# Editing a minibinder against a peptidyl-prolyl cis-trans isomerase

The starting design is a 64-residue minibinder that rests a helix and a loop against its target, a peptidyl-prolyl cis-trans isomerase.

Target sequence: MLNQKVLTIALLSLFTAVSPVQAKSLMETNAAAGTAFMEKNGKLDGVKTTKSGLQYKVIKAGNPDGKKPGSKSKVTVNYEGRHLNGEVFDSSYKRNKPISFKLNRVIKGWTEGLQLMRVGAKYQLFIPPEIGYGTKGAGRAIGPEETLIFDVELLDIN

Starting design: EEEEDEEEGEEDEEDDEILLKMLEIMKEEHRKGNNPYKAFLFLPGRLLRRLQRMFDKAMAEEEQ

Here is the predicted structure of the unmutated complex.
């Protein structure tokens, strides 16, 4: 009698802790990690959230009289991208070579984020997958539903 | 799949100029022993795949 009730309580505790049947794909794991990160990050001082779900933090404000790019502007940047675990996946600083491109030809989080910046600014961008690489990811470097962190420095509007 | 490639014909010249500059950087990273497929992971997936195909083609042409 008593042993059977103890077993039932222990079994219920195991079901509420972890269930192997509910272990899910890398996509679901990444989505959960990203959601949790963005919830905490959005409450930090200096972090702002836009209507798209982009979060950003100003590292350097830039020239107060400087121009902001438009959605079709050609810009020159330095950048560094990393996973939520801190691992860097891409960096123009490591190559010591800034890169130029048009803002309408990048992931949506970059298109929006760089338009908030004035020349000379450096922002940290926190990009949820909906405005990043979504469910497809990017090759072997970016998995499905990953939230990404970029440092982006706007060097020039060409 | 073929439809996607054809629908972007008008923008290909602007993309080509930008992608050609990125391609040269990928080639330089490759010569240094770095992974060129990690470069420019801010491009949308379709442009990133096009850039990577351009790199693959360039490497195949250099092997004679």
């Amino acid at each position: 009698m008593l042993n059977q009730k103890v077993l039932t309580i222990a079994l219920l505790s195991l079901f509420t802790a972890v269930s192997p049947v509910q272990a899910k794909s890398l996509m679901e794991t990444n989505a959960a990690a990203g959601t949790a990160f963005m919830e905490k990050n959005g409450k930090l001082d200096g972090v702002k959230t836009t209507k798209s779900g982009l979060q950003y933090k100003v590292i350097k404000a830039g020239n107060p009289d400087g121009k902001k790019p438009g959605s079709k502007s050609k810009v020159t940047v330095n950048y560094e991208g990393r996973h939520l675990n801190g691992e860097v996946f891409d960096s123009s600083y490591k190559r010591n070579k800034p890169i130029s491109f048009k803002l309408n030809r990048v992931i949506k989080g970059w298109t929006e984020g760089l338009q908030l910046m004035r020349v000379g600014a450096k922002y940290q961008l926190f990009i949820p997958p909906e405005i990043g690489y979504g469910t497809k990811g990017a090759g072997r470097a970016i998995g499905p539903e990953e939230t990404l962190i970029f440092d982006v420095e706007l060097l020039d509007i060409n | 799949e073929e439809e996607e490639d054809e629908e972007e014909g008008e923008e290909d010249e602007e993309d080509d100029e930008i992608l050609l500059k990125m391609l040269e950087i990928m080639k330089e990273e490759h010569r240094k022993g770095n992974n060129p497929y990690k470069a420019f992971l801010f491009l949308p997936g379709r442009l990133l795949r096009r850039l990577q195909r351009m790199f693959d083609k360039a490497m195949a042409e250099e092997e004679q």

Nothing here comes from a lab measurement: the structures and the effect of each edit are computed predictions. Below, residues numbered up to 64 are the binder's, and all higher numbers are the target's.

The binder's loop from F40 to P44 lies on a largely hydrophobic patch, with F42 against the target's Y79, I99, F101, V106 and W110. The second helix brings I18, M22 and I25 to the target, while E11, E14 and D15 form salt bridges with K102 or R105. Each trial starts from the best design so far, called the parent.

## Trial 1

In the computational model, does F40D + F42M tighten or loosen the complex?

Result: It loosens the modelled complex greatly. Both phenylalanines lie against I99, and neither replacement does. M42 also loses F101, and D40 loses a backbone hydrogen bond to Y79. A charged group and a slimmer side chain probably cover this patch poorly, though their effects cannot be separated.

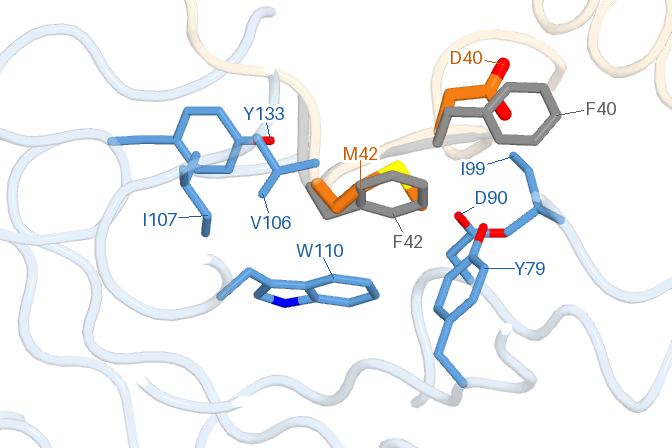
F40D + F42M with target Y79, D90, I99 and W110; old side chains are gray, new ones orange and target residues blue. The close-ups each come from a single predicted structure, whose polar contacts are dashed; the description keeps to bonds found in a majority of the models.

## Trial 2

Is the M22R + A39P variant predicted to bind more strongly or more weakly than the parent?

Result: Far more weakly. M22 rests on I99, whereas R22 only grazes S100 and F101. P39, like the alanine, skims D90 and R95, but nearby L41 loses its backbone hydrogen bond to D90. Lost hydrophobic contact, a constrained loop or both could be responsible.

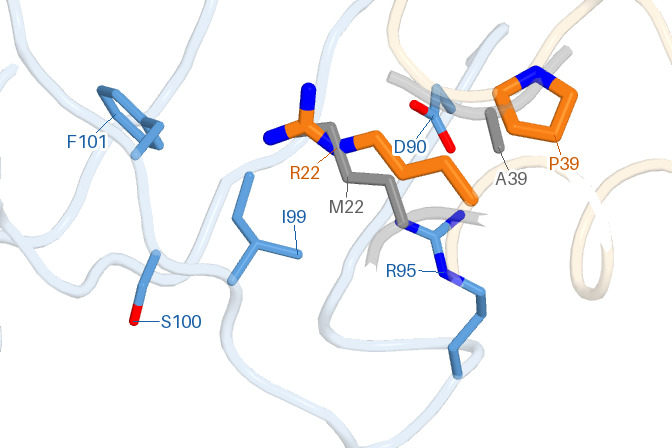
M22R + A39P with target D90, R95, I99, S100 and F101.

## Trial 3

Is E11T + A39H favourable or unfavourable for predicted binding?

Result: Neither; it looks neutral. T11 gives up the glutamate's salt bridge to R105, while H39 turns a faint contact with R95 into packing and a hydrogen bond. The changes may cancel, or both may matter little.

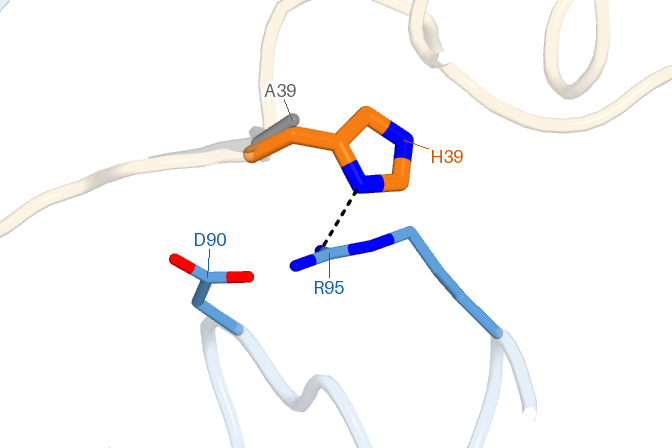
A39H with target D90 and R95.

## Trial 4

Where does the prediction place E6D: stronger binder, weaker binder or no change?

Result: Essentially no change. Position 6, in the first helix, stays out of lasting contact with either acid. Elsewhere E11 lets go of R105, while K38 meets F89 and L41 meets I142, with little net effect.

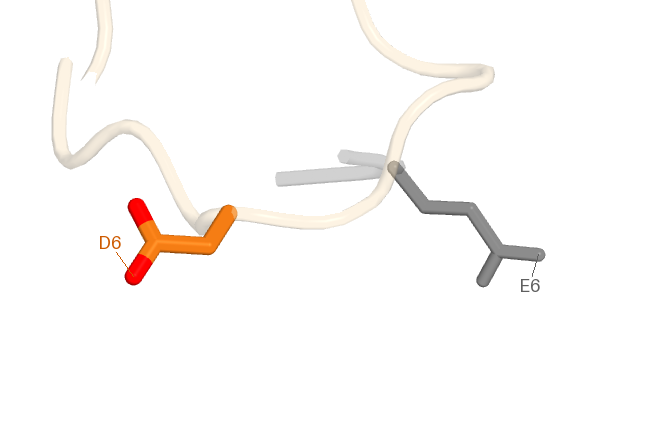
E6D, with the old binder laid onto the new pose and no target residue near enough to draw.

## Trial 5

Is L41P likely to hurt the interaction with the target?

Result: Yes, it is predicted to hurt badly. P41 keeps the leucine's contacts with F89 and D90 and adds Y79 and F150. However, backbone hydrogen bonds disappear between position 41 and D90 and between F40 and Y79. Proline lacks an amide hydrogen and restricts the backbone, which may outweigh the added packing.

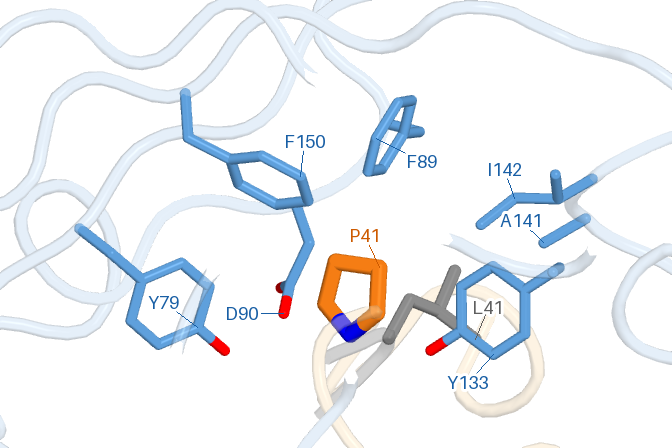
L41P with target Y79, F89, D90, Y133 and F150.

## Trial 6

Is the E11N variant a gain or a loss for predicted binding?

Result: Seemingly neither; a wash. The loop glutamate pairs with R105, whereas asparagine merely brushes K102 and R105. That salt bridge appears dispensable, perhaps because D15 also pairs with R105.

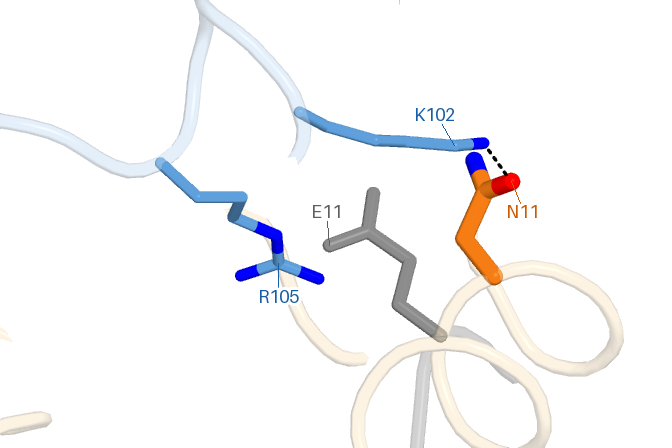
E11N with target K102 and R105, the old binder laid onto the new pose.

## Trial 7

Does E14D tighten or loosen the modelled complex?

Result: Neither; it is about unchanged. On the second helix, the shorter acid keeps the salt bridge to K102 and also lies against that lysine. Either acid seems able to supply the matching charge.

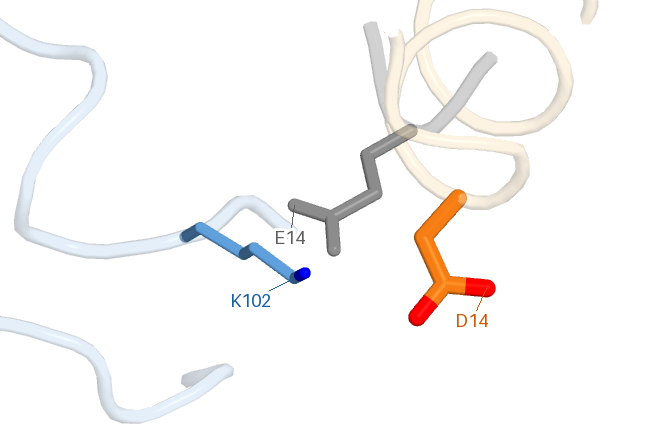
E14D with target K102.

## Trial 8

Is the E29L variant expected to be a stronger or weaker binder than the parent?

Result: Neither, about on par. Glutamate and leucine both lean on R95 from the second helix, suggesting that this contact does not depend on a negative charge.

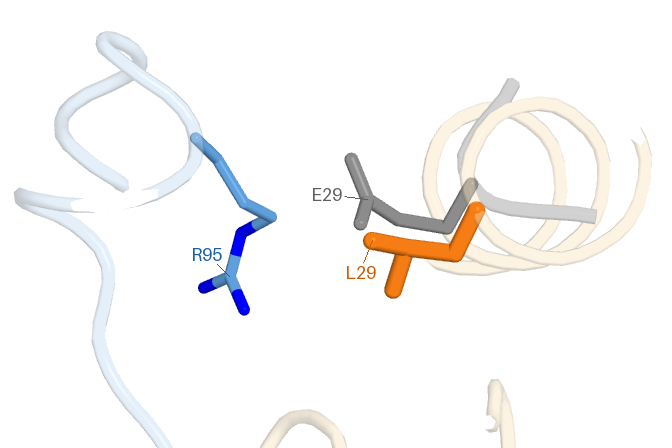
E29L with target R95.

## Trial 9

Is A39L + P44S favourable or unfavourable for predicted binding?

Result: Favourable, and this variant becomes the parent. L39 settles against D90, which alanine only grazed. S44 keeps the proline's contact with V106 and trades packing on R105 for a hydrogen bond between their backbones, plausibly because serine has a free amide hydrogen. Some other loop contacts are lost, including L41's backbone bond to D90. Since the edits arrive together, neither can claim the gain alone.

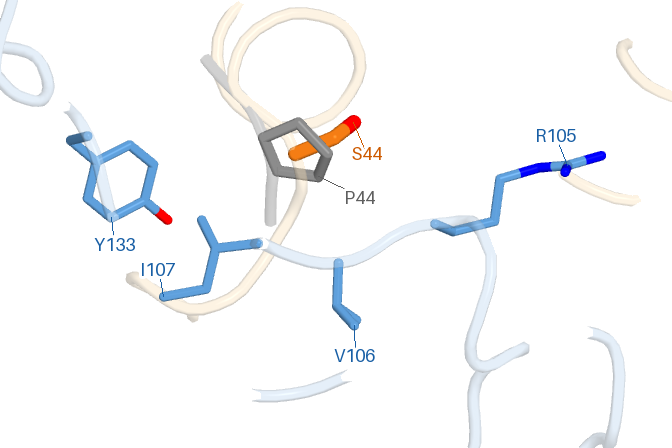
P44S with target R105, V106, I107 and Y133.

## Trial 10

Which prediction fits L39R: stronger binder, weaker binder or no change?

Result: No real change, so L39 stays. Arginine keeps the contact with D90, adding a salt bridge to it and a hydrogen bond to F89's backbone. It also brings positive charge near R95, and E28 loses a salt bridge to K97, which may offset those gains.

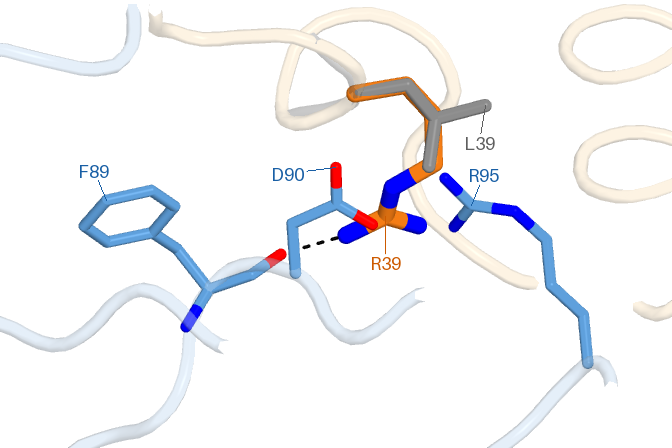
L39R with target F89, D90 and R95.

## Trial 11

Is E11I likely to hurt the interaction?

Result: No, it is predicted to help, and it is carried forward. Isoleucine gives up the salt bridge and hardly reaches R105, but the backbones of E8 and E10 now hydrogen-bond to that arginine, and D12 pairs with K102. Removing the charge with asparagine was neutral on the earlier parent, so the benefit may come from how isoleucine shapes this loop.

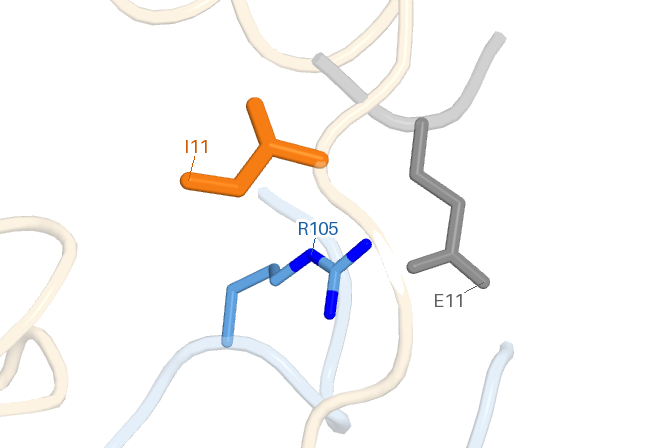
E11I with target R105.

## Trial 12

Is L39N + F42W a gain or a loss for modelled binding?

Result: Seemingly a wash. N39 hydrogen-bonds to D90, which leucine only skims in this parent. W42 retains the phenylalanine's contacts and adds I99, while L41 loses its backbone bond to Y133. The pocket appears to accept a larger aromatic ring, though the pair brings no net benefit.

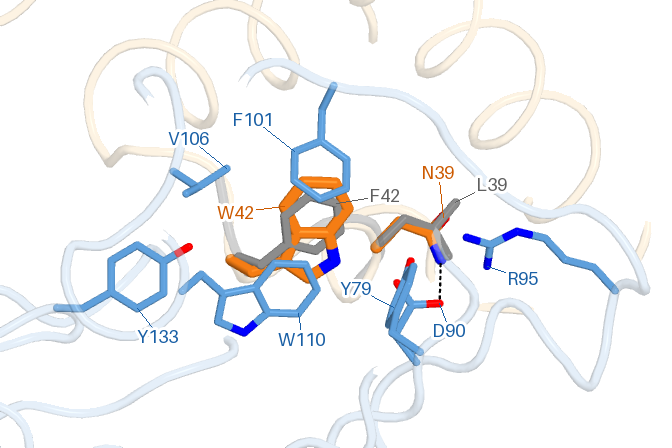
L39N + F42W with target Y79, D90, F101, W110 and Y133.

## Trial 13

In the model, does I25L + S44W tighten or loosen the complex?

Result: It loosens the modelled complex sharply. In the parent, I25 lies against R95 and K97, and S44 meets R105 and V106. The variant cannot be placed reliably, so its contacts offer no explanation. Tryptophan may crowd the loop, but I25L could also contribute.

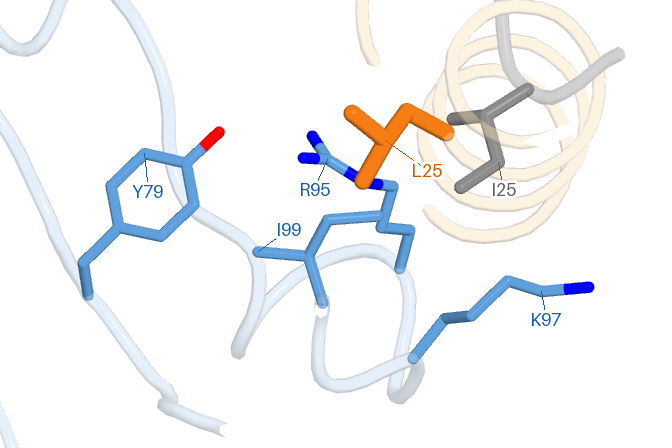
I25L with target Y79, R95, K97 and I99, the variant laid onto the parent's pose.

## Trial 14

Is the E8L + K38H variant a stronger or weaker predicted binder than the parent?

Result: Neither, roughly level. L8 loses the backbone hydrogen bond to R105. H38 rests on A141, which the lysine only brushed, along with E87, F89 and D90. These changes may be minor, or may balance out.

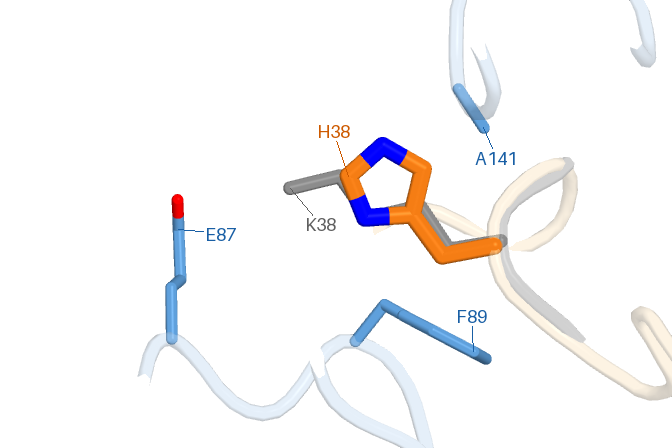
K38H with target E87, F89 and A141.

## Trial 15

Is E7H + S44V favourable or unfavourable for computed binding?

Result: Strongly unfavourable. E7 has no lasting target contact in the parent, whereas S44 bonds to R105's backbone. The variant's placement is too uncertain to read new contacts. Valine branches close to the backbone and may distort the loop, although an effect of E7H is not excluded.

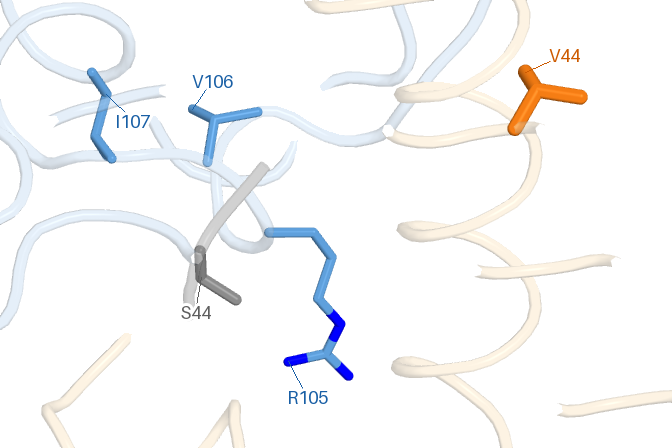
S44V with target R105, V106 and I107, the variant laid onto the parent's pose.

## Trial 16

Does the model class L39A + S44D as a stronger binder, a weaker binder or no change?

Result: No appreciable change. A39, like the leucine, makes only slight contact with D90. D44 preserves the backbone bond to R105 and the contact with V106, and also packs against R105. This suggests that neither leucine at 39 nor serine's hydroxyl at 44 is essential.

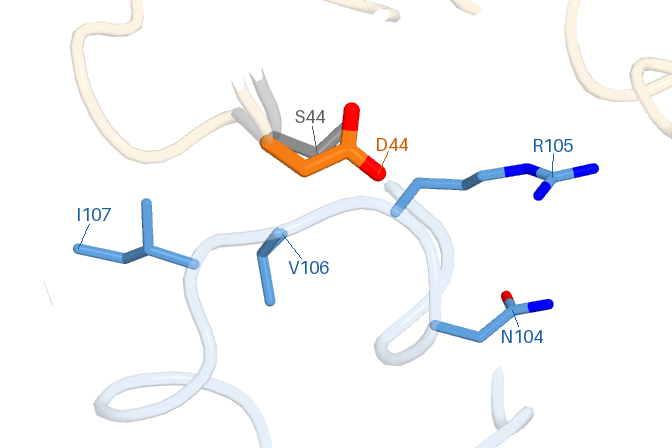
S44D with target N104, R105, V106 and I107.

## Trial 17

Is F40Y + L43G likely to hurt the interaction?

Result: Yes, the predicted loss is large. The binder shifts, and Y40 sits on A141 and I142 instead of the phenylalanine's R95 and I99. Position 43 swaps its backbone bond from Y133 to R105, and L41 leaves F89 and I142. The added hydroxyl, glycine's flexibility or both may unseat the loop.

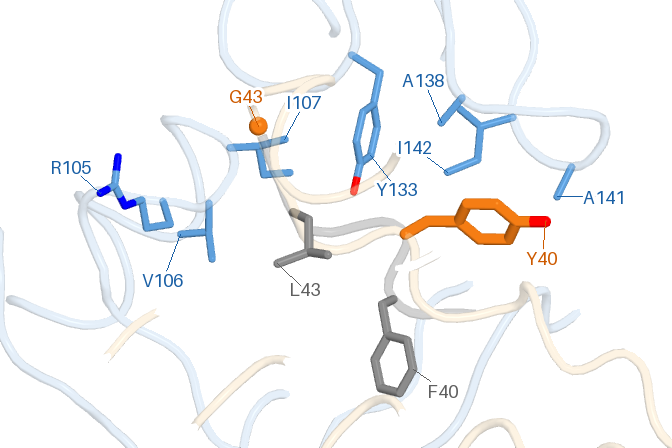
F40Y + L43G with target R105, Y133, A141 and I142.

## Trial 18

Is K38Q + S44R a gain or a loss for predicted binding?

Result: Seemingly a heavy loss. K38 only skims the target in the parent, while S44 sits against R105 and V106. No dependable arrangement emerges for the variant, so the cause is uncertain. A long, positive side chain beside R105 could clash or be repelled, but K38Q is not tested alone.

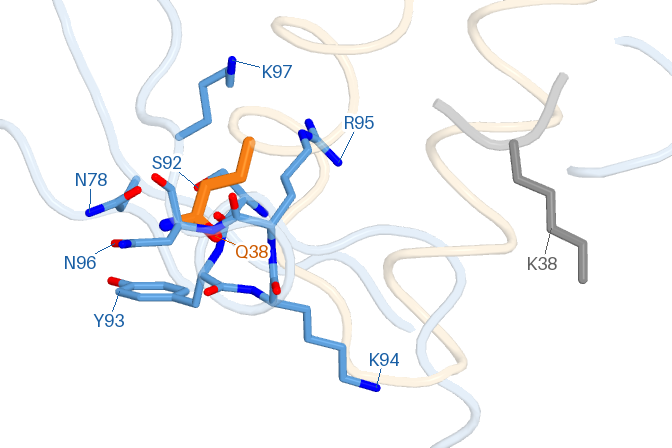
K38Q with target Y93, K94, R95 and K97, the variant laid onto the parent's pose.

## What does this target want from a binder?

The best design carries E11I + A39L + P44S. It is predicted to bind far better than the starting design, and its interface is modelled with confidence.

Final design: EEEEDEEEGEIDEEDDEILLKMLEIMKEEHRKGNNPYKLFLFLSGRLLRRLQRMFDKAMAEEEQ

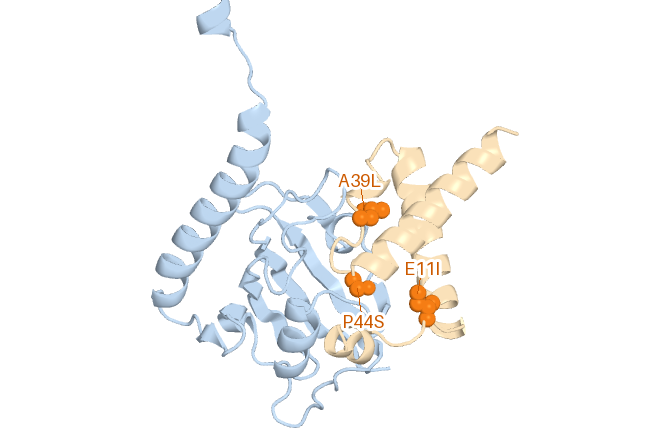
The final complex, with the target pale blue, the binder pale orange and side chains that differ from the start as orange spheres.

The predictions favour a binder loop that combines hydrophobic side chains with backbone hydrogen bonds to the target's D90, R105, I107 and Y133. F40 covers R95 and I99, L41 meets F89 and I142, and an aromatic residue at 42 sits among Y79, F101, V106, W110 and F150. Position 44 appears to suit a short residue, such as serine or aspartate, whose backbone can bond to R105.

Beside the loop, the favoured design keeps I18, M22 and I25 hydrophobic and presents acids to the target's K74, K97, K102 and R105. Isoleucine is preferred at 11, while position 39 tolerates varied side chains.

The predictions argue most directly against proline at 41. Other warnings come from paired edits and are less certain: aspartate or tyrosine at 40, methionine at 42, glycine at 43, proline at 39, arginine at 22, and bulky or beta-branched side chains at 44.